Client: The target is an LTD domain-containing protein from Armatimonadota: MIRIVGVQRHESPQKEFILLQNQGSLRINLKGHVIASESAIANSDLSFAAHAFPDEALIPPGMYVLLSTGSGESRWTKTKEGALLYYAYMNRETPVWFHTNGAVHVLSLQHTYADRGPALLLR

The starting antibody Fv, numbered sequentially along each chain, is: VH: QVQLQQSGPRLVRPSQTLSLTCAISGDSITTELVYWSWIRQSPSRGLEWLGRTFYFNSWNNDYAVSVKSRITVNPDTSRNQFTLQLNSVTPEDTALYYCARSSLSGPPHAFDYWGQGTLVTVSS VL: QSALTQPASVSGSPGQSITISCTGTSSDIGGGQYVTWYQQHPDKAPKVLLYYVNDRPSGVSSRFSGSKSGNTASLTISGLQAEDQADYHCSSPSLLTPYVFGGGTKLTVL

Structure prediction before any mutation:
């Protein structure tokens, strides 16, 4: 299970981040997870205060993801203490979490219904 | 192995600045996502978190709303220490002051190492 | 307002069980599972007793347990002993500040 373990709000997007940890016993693919503010959910508007991870990154048990609001390219790194840390970036020019109030949520895929498109049937 | 050693004056007059220092051994103040906090304790208020400094891309600070207009927490990387400055003190700032550490290697939001405490009295 | 509410004092006799409550809001206690309890003996710094609501650091007796329901966390001490006489503090992260404490509870062992 991917869990939020820290939220650093700041008026500068380069100093703003959400820290996540895989608190399960299995590696978890980061793709398919969404971080959303309570206000984004309450207003039915995920266009600003939300982030869907596109990353095909397998996060080992106990290891971390740092979601920076600022600019950068996603990469693996290590903390000074040797723990794996995956950096992900929202690439925003303004803060996202600084202007929100209330909770921040992790949403994940629970069920996928795969269906073949009509183009395959029409040949 | 991590030890926090506090120093600073124990008596401060009203309207002056309270200044305390916390020296770190067994860890580095520049360790990323390790948080260095000041916490105070008084009989009337119990434990009160005041603020922290930490390194992420650059030095960052968070301060409690109750003291945000008066507080500064500064790192000193050359001496591996951090300081508290609290301006314009009143007798209500009389308390036992602690520095404390929290980190990702421990549970988040738990202070695993504390300084010895410094009782600061604010009076004329 | 953002401070967590604890009873000022609790007492019990040796061998009894006691419970100390810690009540906050949906902005702190109710918002997650990051409740920490500290034990503080006279003239000493607080020491972590429980974290993650009910996880014990090495060396902490299984007589100490925690729980959480809604906006209220609870510390239970079973088989009360004289050395349990101390101050107990709860804490949680908050949406308004990185950290809030309860007012503290003095436990007296009769």
């Amino acid at each position: 299970m991917i869990r939020i373990v820290g939220v650093q709000r700041h008026e500068s997007p380069q100093k703003e981040f959400i820290l996540l940890q895989n608190q399960g016993s299995l590696r978890i693919n980061l793709k398919g997870h969404v971080i959303a503010s309570e206000s984004a959910i309450a207003n039915s508007d995920l266009s600003f205060a939300a982030h869907a991870f596109p990353d095909e990154a397998l996060i080992p048990p106990g290891m971390y993801v740092l979601l920076s609001t600022g600019s950068g390219e996603s990469r693996w790194t290590k903390t000074k203490e040797g723990a794996l840390l995956y950096y992900a970036y929202m690439n925003r020019e303004t803060p996202v979490w600084f202007h929100t109030n209330g909770a921040v949520h992790v949403l994940s895929l629970q069920h996928t219904y795969a269906d073949r498109g009509p183009a395959l049937l029409l040949r | 192995q991590v030890q926090l050693q506090q120093s600073g004056p124990r008596l401060v007059r009203p309207s002056q600045t309270l200044s305390l220092t916390c020296a770190i051994s067994g860890d580095s103040i520049t360790t990323e996502l390790v948080y260095w906090s000041w916490i105070r304790q008084s009989p009337s208020r119990g434990l009160e978190w005041l603020g922290r400094t930490f390194y992420f891309n650059s030095w960052n600070n968070d301060y409690a709303v109750s003291v945000k207009s008066r507080i500064t927490v500064n790192p000193d990387t050359s001496r591996n220490q951090f300081t508290l400055q609290l301006n314009s003190v009143t007798p209500e700032d009389t308390a036992l002051y602690y520095c404390a550490r929290s980190s990702l290697s421990g549970p988040p939001h738990a202070f695993d190492y504390w300084g010895q405490g410094t009782l600061v009295t604010v009076s004329s | 307002q953002s401070a967590l509410t604890q009873p000022a004092s609790v007492s019990g006799s040796p061998g009894q069980s006691i419970t100390i409550s810690c009540t906050g809001t949906s902005s702190d206690i109710g918002g997650g599972q990051y409740v920490t309890w500290y034990q503080q003996h006279p003239d000493k710094a607080p020491k972590v007793l429980l974290y993650y609501v009910n996880d014990r650091p090495s060396g902490v007796s299984s007589r100490f347990s925690g729980s959480k329901s809604g906006n209220t966390a609870s510390l239970t001490i079973s088989g009360l002993q004289a050395e349990d006489q101390a101050d107990y503090h709860c804490s949680s992260p908050s949406l308004l500040t990185p950290y809030v404490f309860g007012g503290g509870t003095k436990l007296t062992v009769l």

Consultant: All structures and changes in binding here are predictions, not measurements.

Client: How does VL Y34F+L95V fare?

Consultant: It is predicted to bind worse, so the starting design remains the baseline. Originally, VL Tyr34 hydrogen-bonds to the backbone of target Ile4 and rests on Val5, while VL Leu95 touches target Ala103. The candidate cannot be placed reliably on the target, so its contacts are unknown and neither mutation can be singled out.

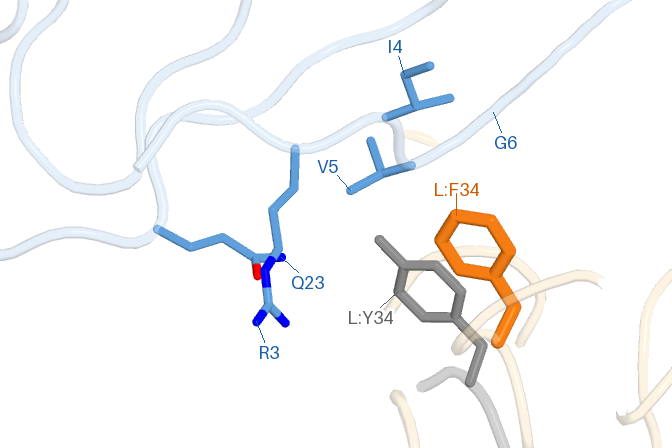
VL Y34F, with the old side chain gray, the new one orange and target residues, including Ile4, Val5 and Gln23, blue. The close-ups each come from a single predicted structure, whose polar contacts are dashed; some don't hold up in repeat predictions, and the text doesn't count them.

Client: What about VH F54L?

Consultant: This one is predicted to bind far better and becomes the baseline. In CDR-H2, Phe54 lies against target Gln8 and Phe17, and leucine keeps the Phe17 contact. VH Tyr35 now touches and hydrogen-bonds to target Gln8, and VH Leu33 reaches target Leu19, although contacts with target Tyr87 and Tyr64 are lost. The smaller side chain may let its neighbors settle closer.

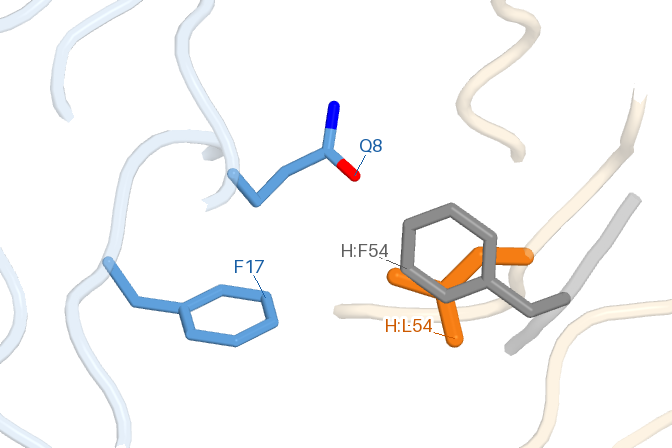
VH F54L beside target Gln8 and Phe17.

Client: And VH S105L?

Consultant: It is predicted to bind better, and is carried forward. In the baseline, this CDR-H3 serine touches target Tyr64 and hydrogen-bonds to it through its own backbone. Leucine does the same and extends to target Thr79. The added nonpolar packing plausibly outweighs the loss of contacts with target Tyr87 and Ala103.

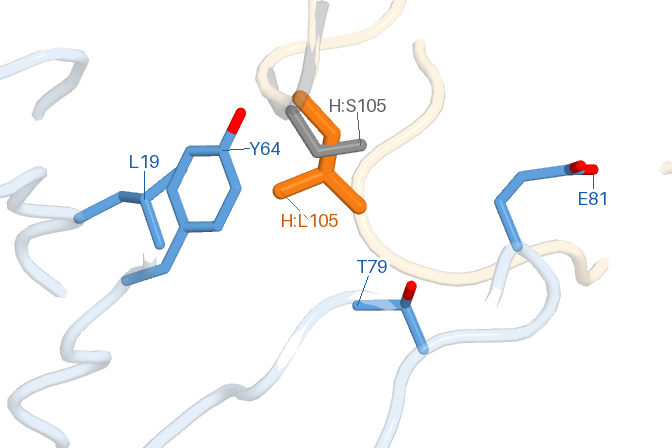
VH S105L with target Leu19, Tyr64, Thr79 and Glu81.

Client: What does VH L105V do?

Consultant: Predicted binding is about the same, so leucine stays. Valine preserves the backbone hydrogen bond and still meets target Tyr64 and Thr79, suggesting that a shorter hydrophobic side chain suffices.

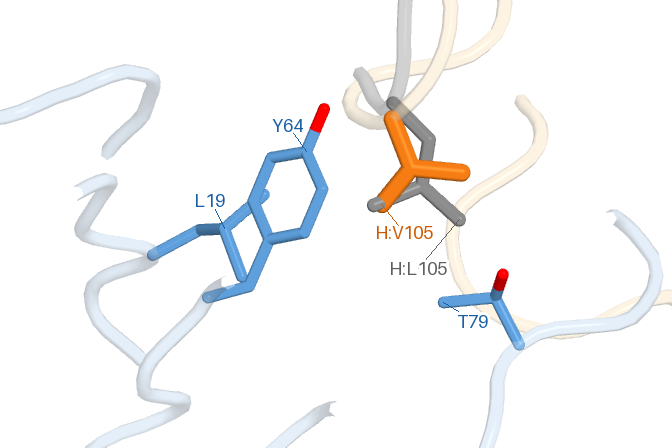
VH L105V near target Leu19, Tyr64 and Thr79.

Client: How about VH L54Y?

Consultant: The candidate is predicted to bind worse than the baseline, where Leu54 now touches both target Gln8 and Phe17. Tyrosine adds a hydrogen bond to Gln8 but leaves Phe17. VH Tyr35 also stops packing against Gln8, and VH Trp59 loses its backbone bond to target Lys15. The bulky ring seems to cost its neighbors more than its hydroxyl contributes.

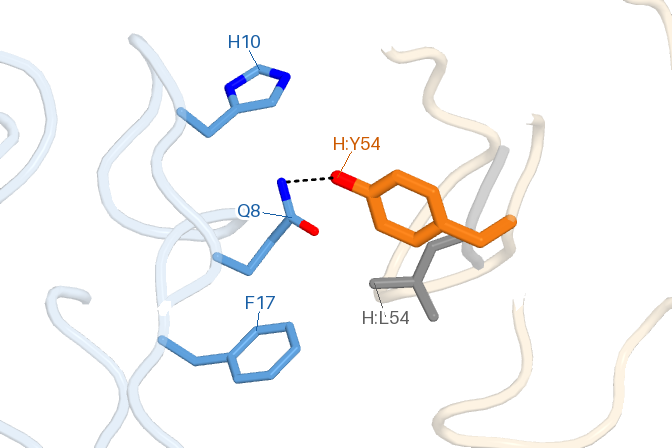
VH L54Y with target Gln8, Phe17 and His10.

Client: And VH L54F, restoring the starting residue?

Consultant: It is predicted to bind worse. Phenylalanine touches target Gln8 but misses Phe17, and VH Tyr35 again loses its packing against Gln8. Since Phe54 does reach Phe17 in the starting design, that contact cannot be the whole explanation. Crowding around Gln8 may matter too.

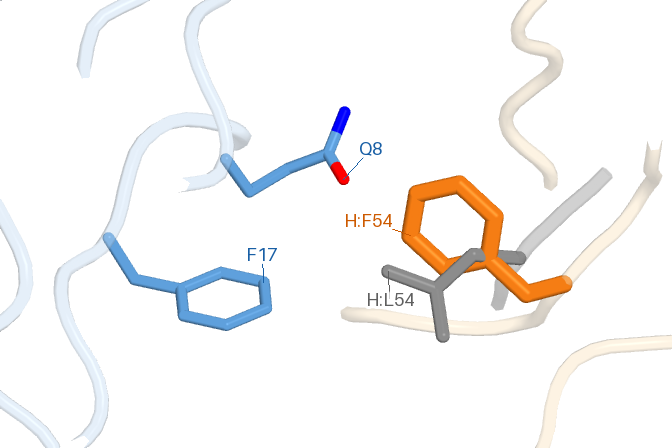
VH L54F beside target Gln8 and Phe17.

Client: What happens with VH L105I?

Consultant: It is predicted to bind about as well, leaving the baseline unchanged. Isoleucine sits against target Tyr64 and Thr79 as leucine does. The backbone bond to Tyr64 disappears, while VH Glu32 regains a hydrogen bond to target Tyr87. Exactly where this side chain branches appears unimportant.

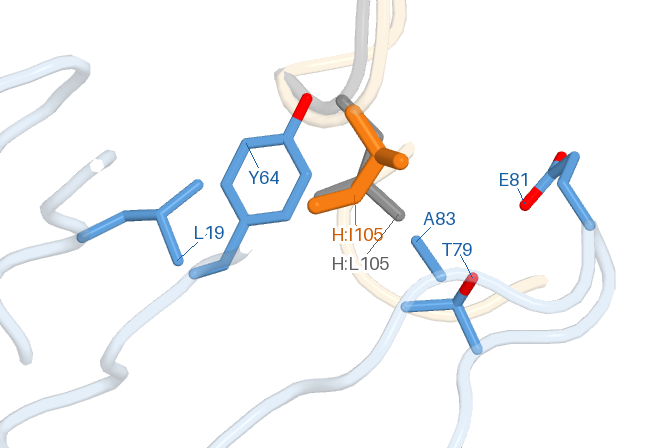
VH L105I among target residues including Tyr64, Thr79 and Glu81.

Client: How does VH L54V compare?

Consultant: Binding is predicted to be worse. Where leucine spans target Gln8 and Phe17, valine only grazes Gln8, and VH Asn60 shifts from target Lys15 toward Gln8 and His10. Valine is probably too short for a space that the aromatic rings also fit poorly.

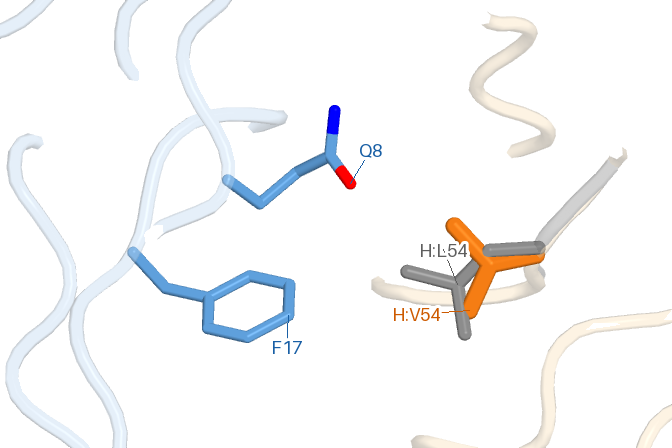
VH L54V with target Gln8 and Phe17.

Client: What about VH N60R?

Consultant: That is predicted to bind far worse. Asn60, in CDR-H2, rests against target Lys15, whereas arginine lies against Gln8 and His10. VH Leu33 also loses target Leu19. A long, positive side chain may be unwelcome near target Lys15 and Arg9, though the contacts alone do not explain so large a drop.

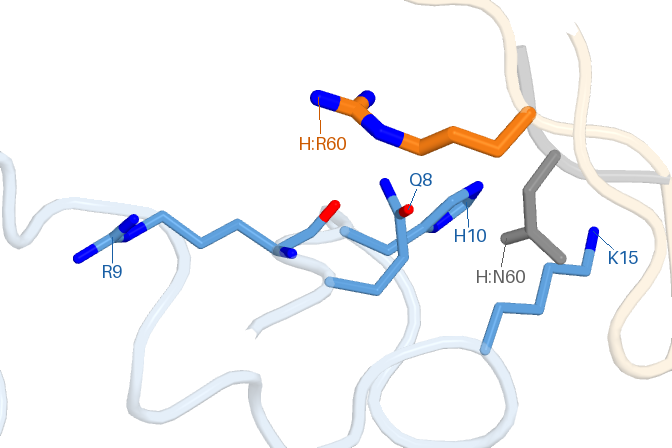
VH N60R near target Gln8, Arg9, His10 and Lys15.

Client: And VH S58I+W59Y?

Consultant: The pair is predicted to bind far worse. In the baseline, Ser58 and the backbone of Trp59, both in CDR-H2, hydrogen-bond to target Lys15. Isoleucine offers only packing there, and tyrosine makes no lasting contact. VH Tyr35 also lets go of target Gln8, and VH Asn60 of Lys15. This suggests a disturbed loop, but either mutation could be responsible.

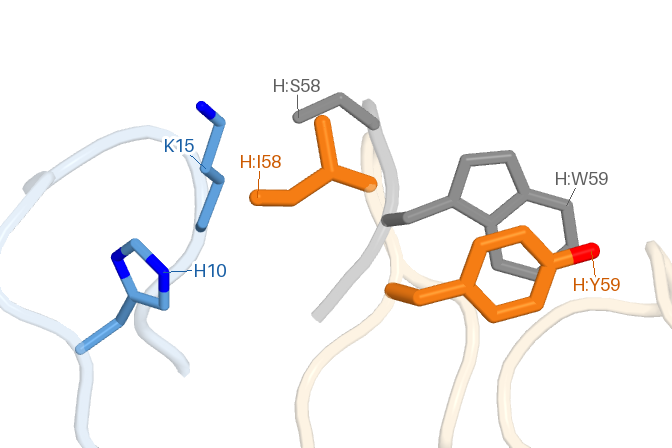
VH S58I+W59Y with target His10 and Lys15.

Client: What does VH L105R give?

Consultant: It is predicted to bind worse. Arginine retains leucine's contacts with target Tyr64 and Thr79 and adds a salt bridge to Glu81, while VH Leu33 loses target Leu66. Pulling a charged group partly out of water may cost more than the salt bridge returns, a penalty that leucine, valine and isoleucine avoid.

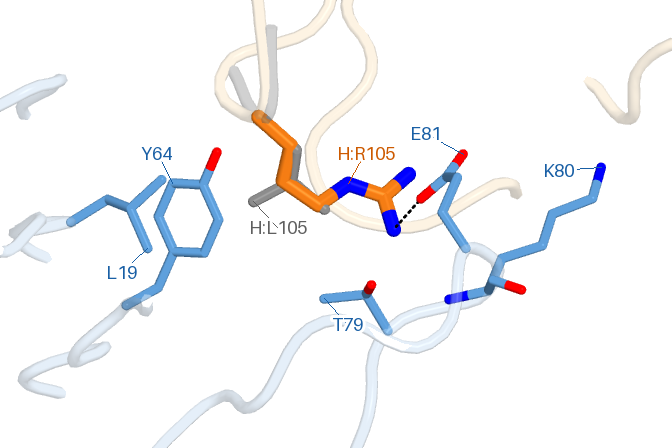
VH L105R among target residues including Tyr64, Thr79 and Glu81.

Client: How about VH S58G + VL Q33N?

Consultant: Together they are predicted to bind better, and both join the baseline. Glycine gives up serine's hydrogen bond and merely brushes target Lys15. In CDR-L1, Gln33 has no stable contact, and asparagine just skims target Arg3. The gains appear elsewhere: VH Glu32 bonds to target Tyr87, VH Asn60 reaches target His10, and VL Leu95 meets target Ala103. Glycine's backbone freedom might help CDR-H2 settle, but neither mutation can be credited alone.

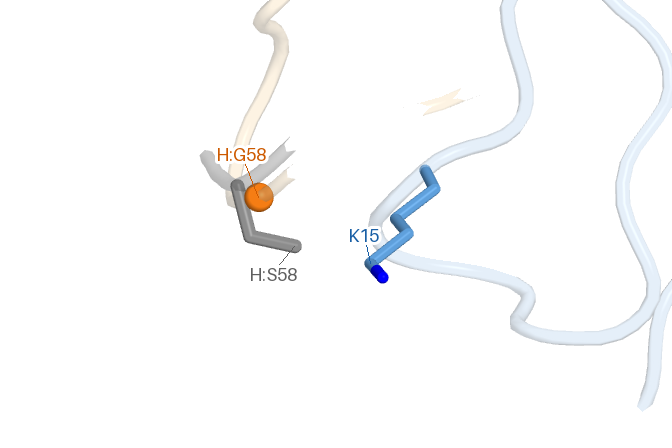
VH S58G beside target Lys15.

Client: What does VH L54F do on this baseline?

Consultant: Again the candidate is predicted to bind worse. Phenylalanine keeps leucine's contact with target Gln8 but not Phe17, and VH Asn60 comes away from target Gln8 and His10. A hydrogen bond from VH Arg52 to Gln8 apparently does not compensate.

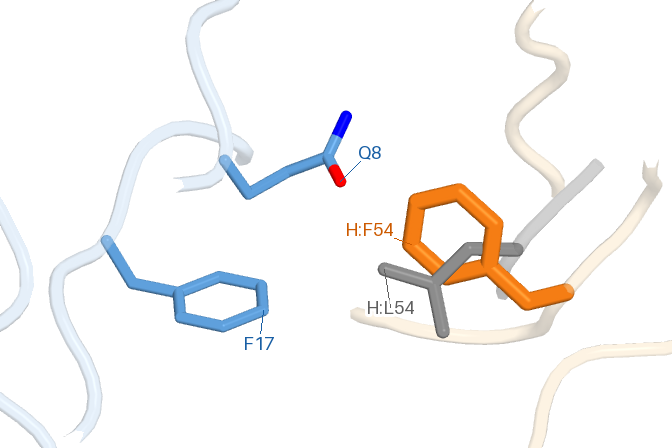
VH L54F near target Gln8 and Phe17.

Client: And VH Y35L+N57G?

Consultant: Predicted binding is far worse. In CDR-H1, Tyr35 touches and hydrogen-bonds to target Gln8, and leucine, shorter and without a hydroxyl, does neither. In CDR-H2, Asn57 bonds to the backbone of target Gln14, while glycine only grazes Gln14 and Lys15. Both polar interactions may matter, but their shares cannot be separated.

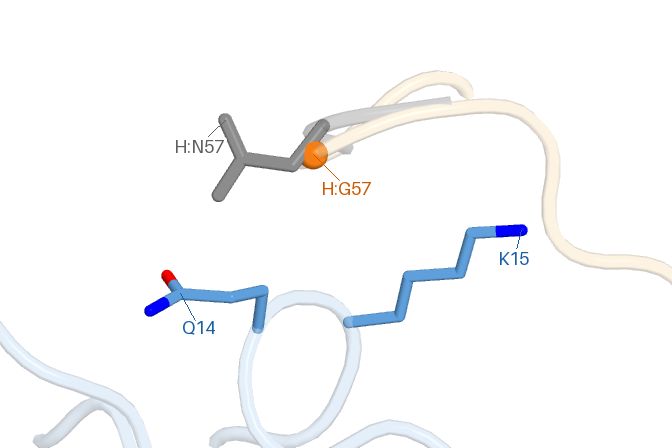
VH N57G with target Gln14 and Lys15.

Client: What about VH E32P+G58A?

Consultant: This combination is predicted to bind worse. Proline in CDR-H1 removes the glutamate's hydrogen bond to target Tyr87 and finds no steady replacement. Alanine sits more fully against target Lys15 than glycine does, but VH Asn60 loses target His10. The missing bond or reduced flexibility in either loop could account for the result.

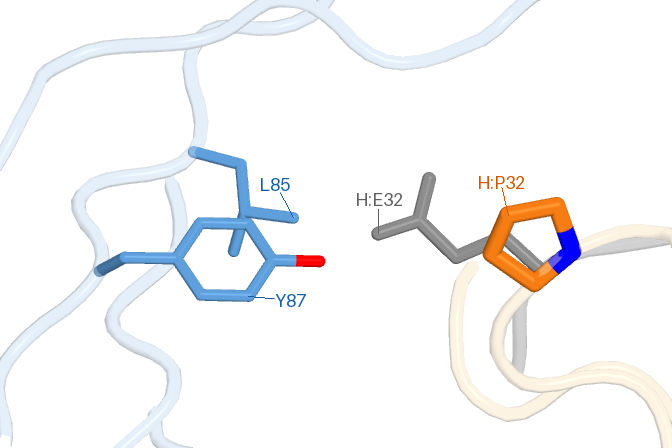
VH E32P beside target Leu85 and Tyr87.

Client: How does VL L95N fare?

Consultant: Predicted binding is essentially unchanged, so the baseline keeps leucine. At this CDR-L3 position, both residues lie against target Gly102 and Ala103, suggesting that this target loop does not require a hydrophobic partner.

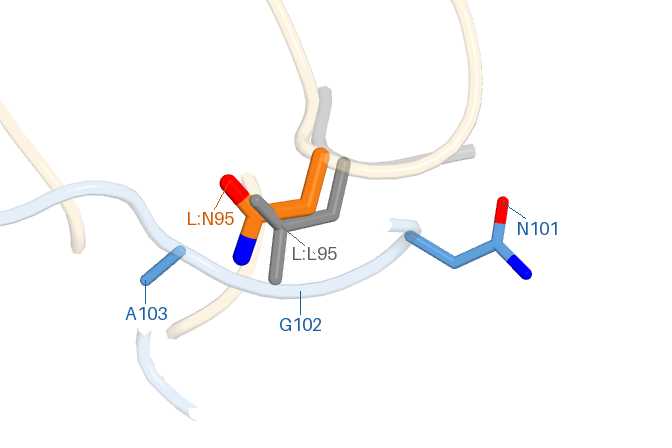
VL L95N near target Asn101, Gly102 and Ala103.

Client: Which candidate ranks highest overall?

Consultant: The one carrying VH F54L+S58G+S105L and VL Q33N. It is predicted to bind far better than the start, with a confidently modelled interface. Its sequence is: VH: QVQLQQSGPRLVRPSQTLSLTCAISGDSITTELVYWSWIRQSPSRGLEWLGRTLYFNGWNNDYAVSVKSRITVNPDTSRNQFTLQLNSVTPEDTALYYCARSSLLGPPHAFDYWGQGTLVTVSS VL: QSALTQPASVSGSPGQSITISCTGTSSDIGGGNYVTWYQQHPDKAPKVLLYYVNDRPSGVSSRFSGSKSGNTASLTISGLQAEDQADYHCSSPSLLTPYVFGGGTKLTVL

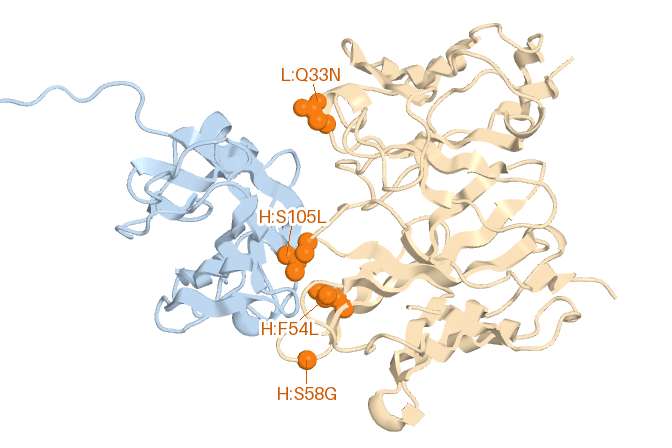
The whole final complex, with the target pale blue, the binder pale orange and side chains that differ from the start as orange spheres.

Client: So what does this target want from a binder?

Consultant: The predictions favor hydrophobic side chains across the target's strands, where VH Leu33, Phe56 and Leu104 together cover target Val5, Phe17, Leu19 and Leu66. VH position 54 is selective, with leucine favored over phenylalanine, tyrosine and valine. VH position 105 accepts leucine, valine or isoleucine against target Tyr64 and Thr79, in preference to serine or arginine.

Around that patch, the favored design has hydrogen bonds from VH Tyr35 to target Gln8, VH Glu32 to target Tyr87, VH Asn57 and the Trp59 backbone to target Gln14 and Lys15, and VL Tyr34 to target Ile4. Keeping these looks prudent, as does glycine at VH position 58, although that evidence comes from paired mutations. VL position 95 tolerates leucine or asparagine. The predictions argue against arginine at VH position 60, and against giving up a well-fitting leucine just to add a hydrogen bond or salt bridge.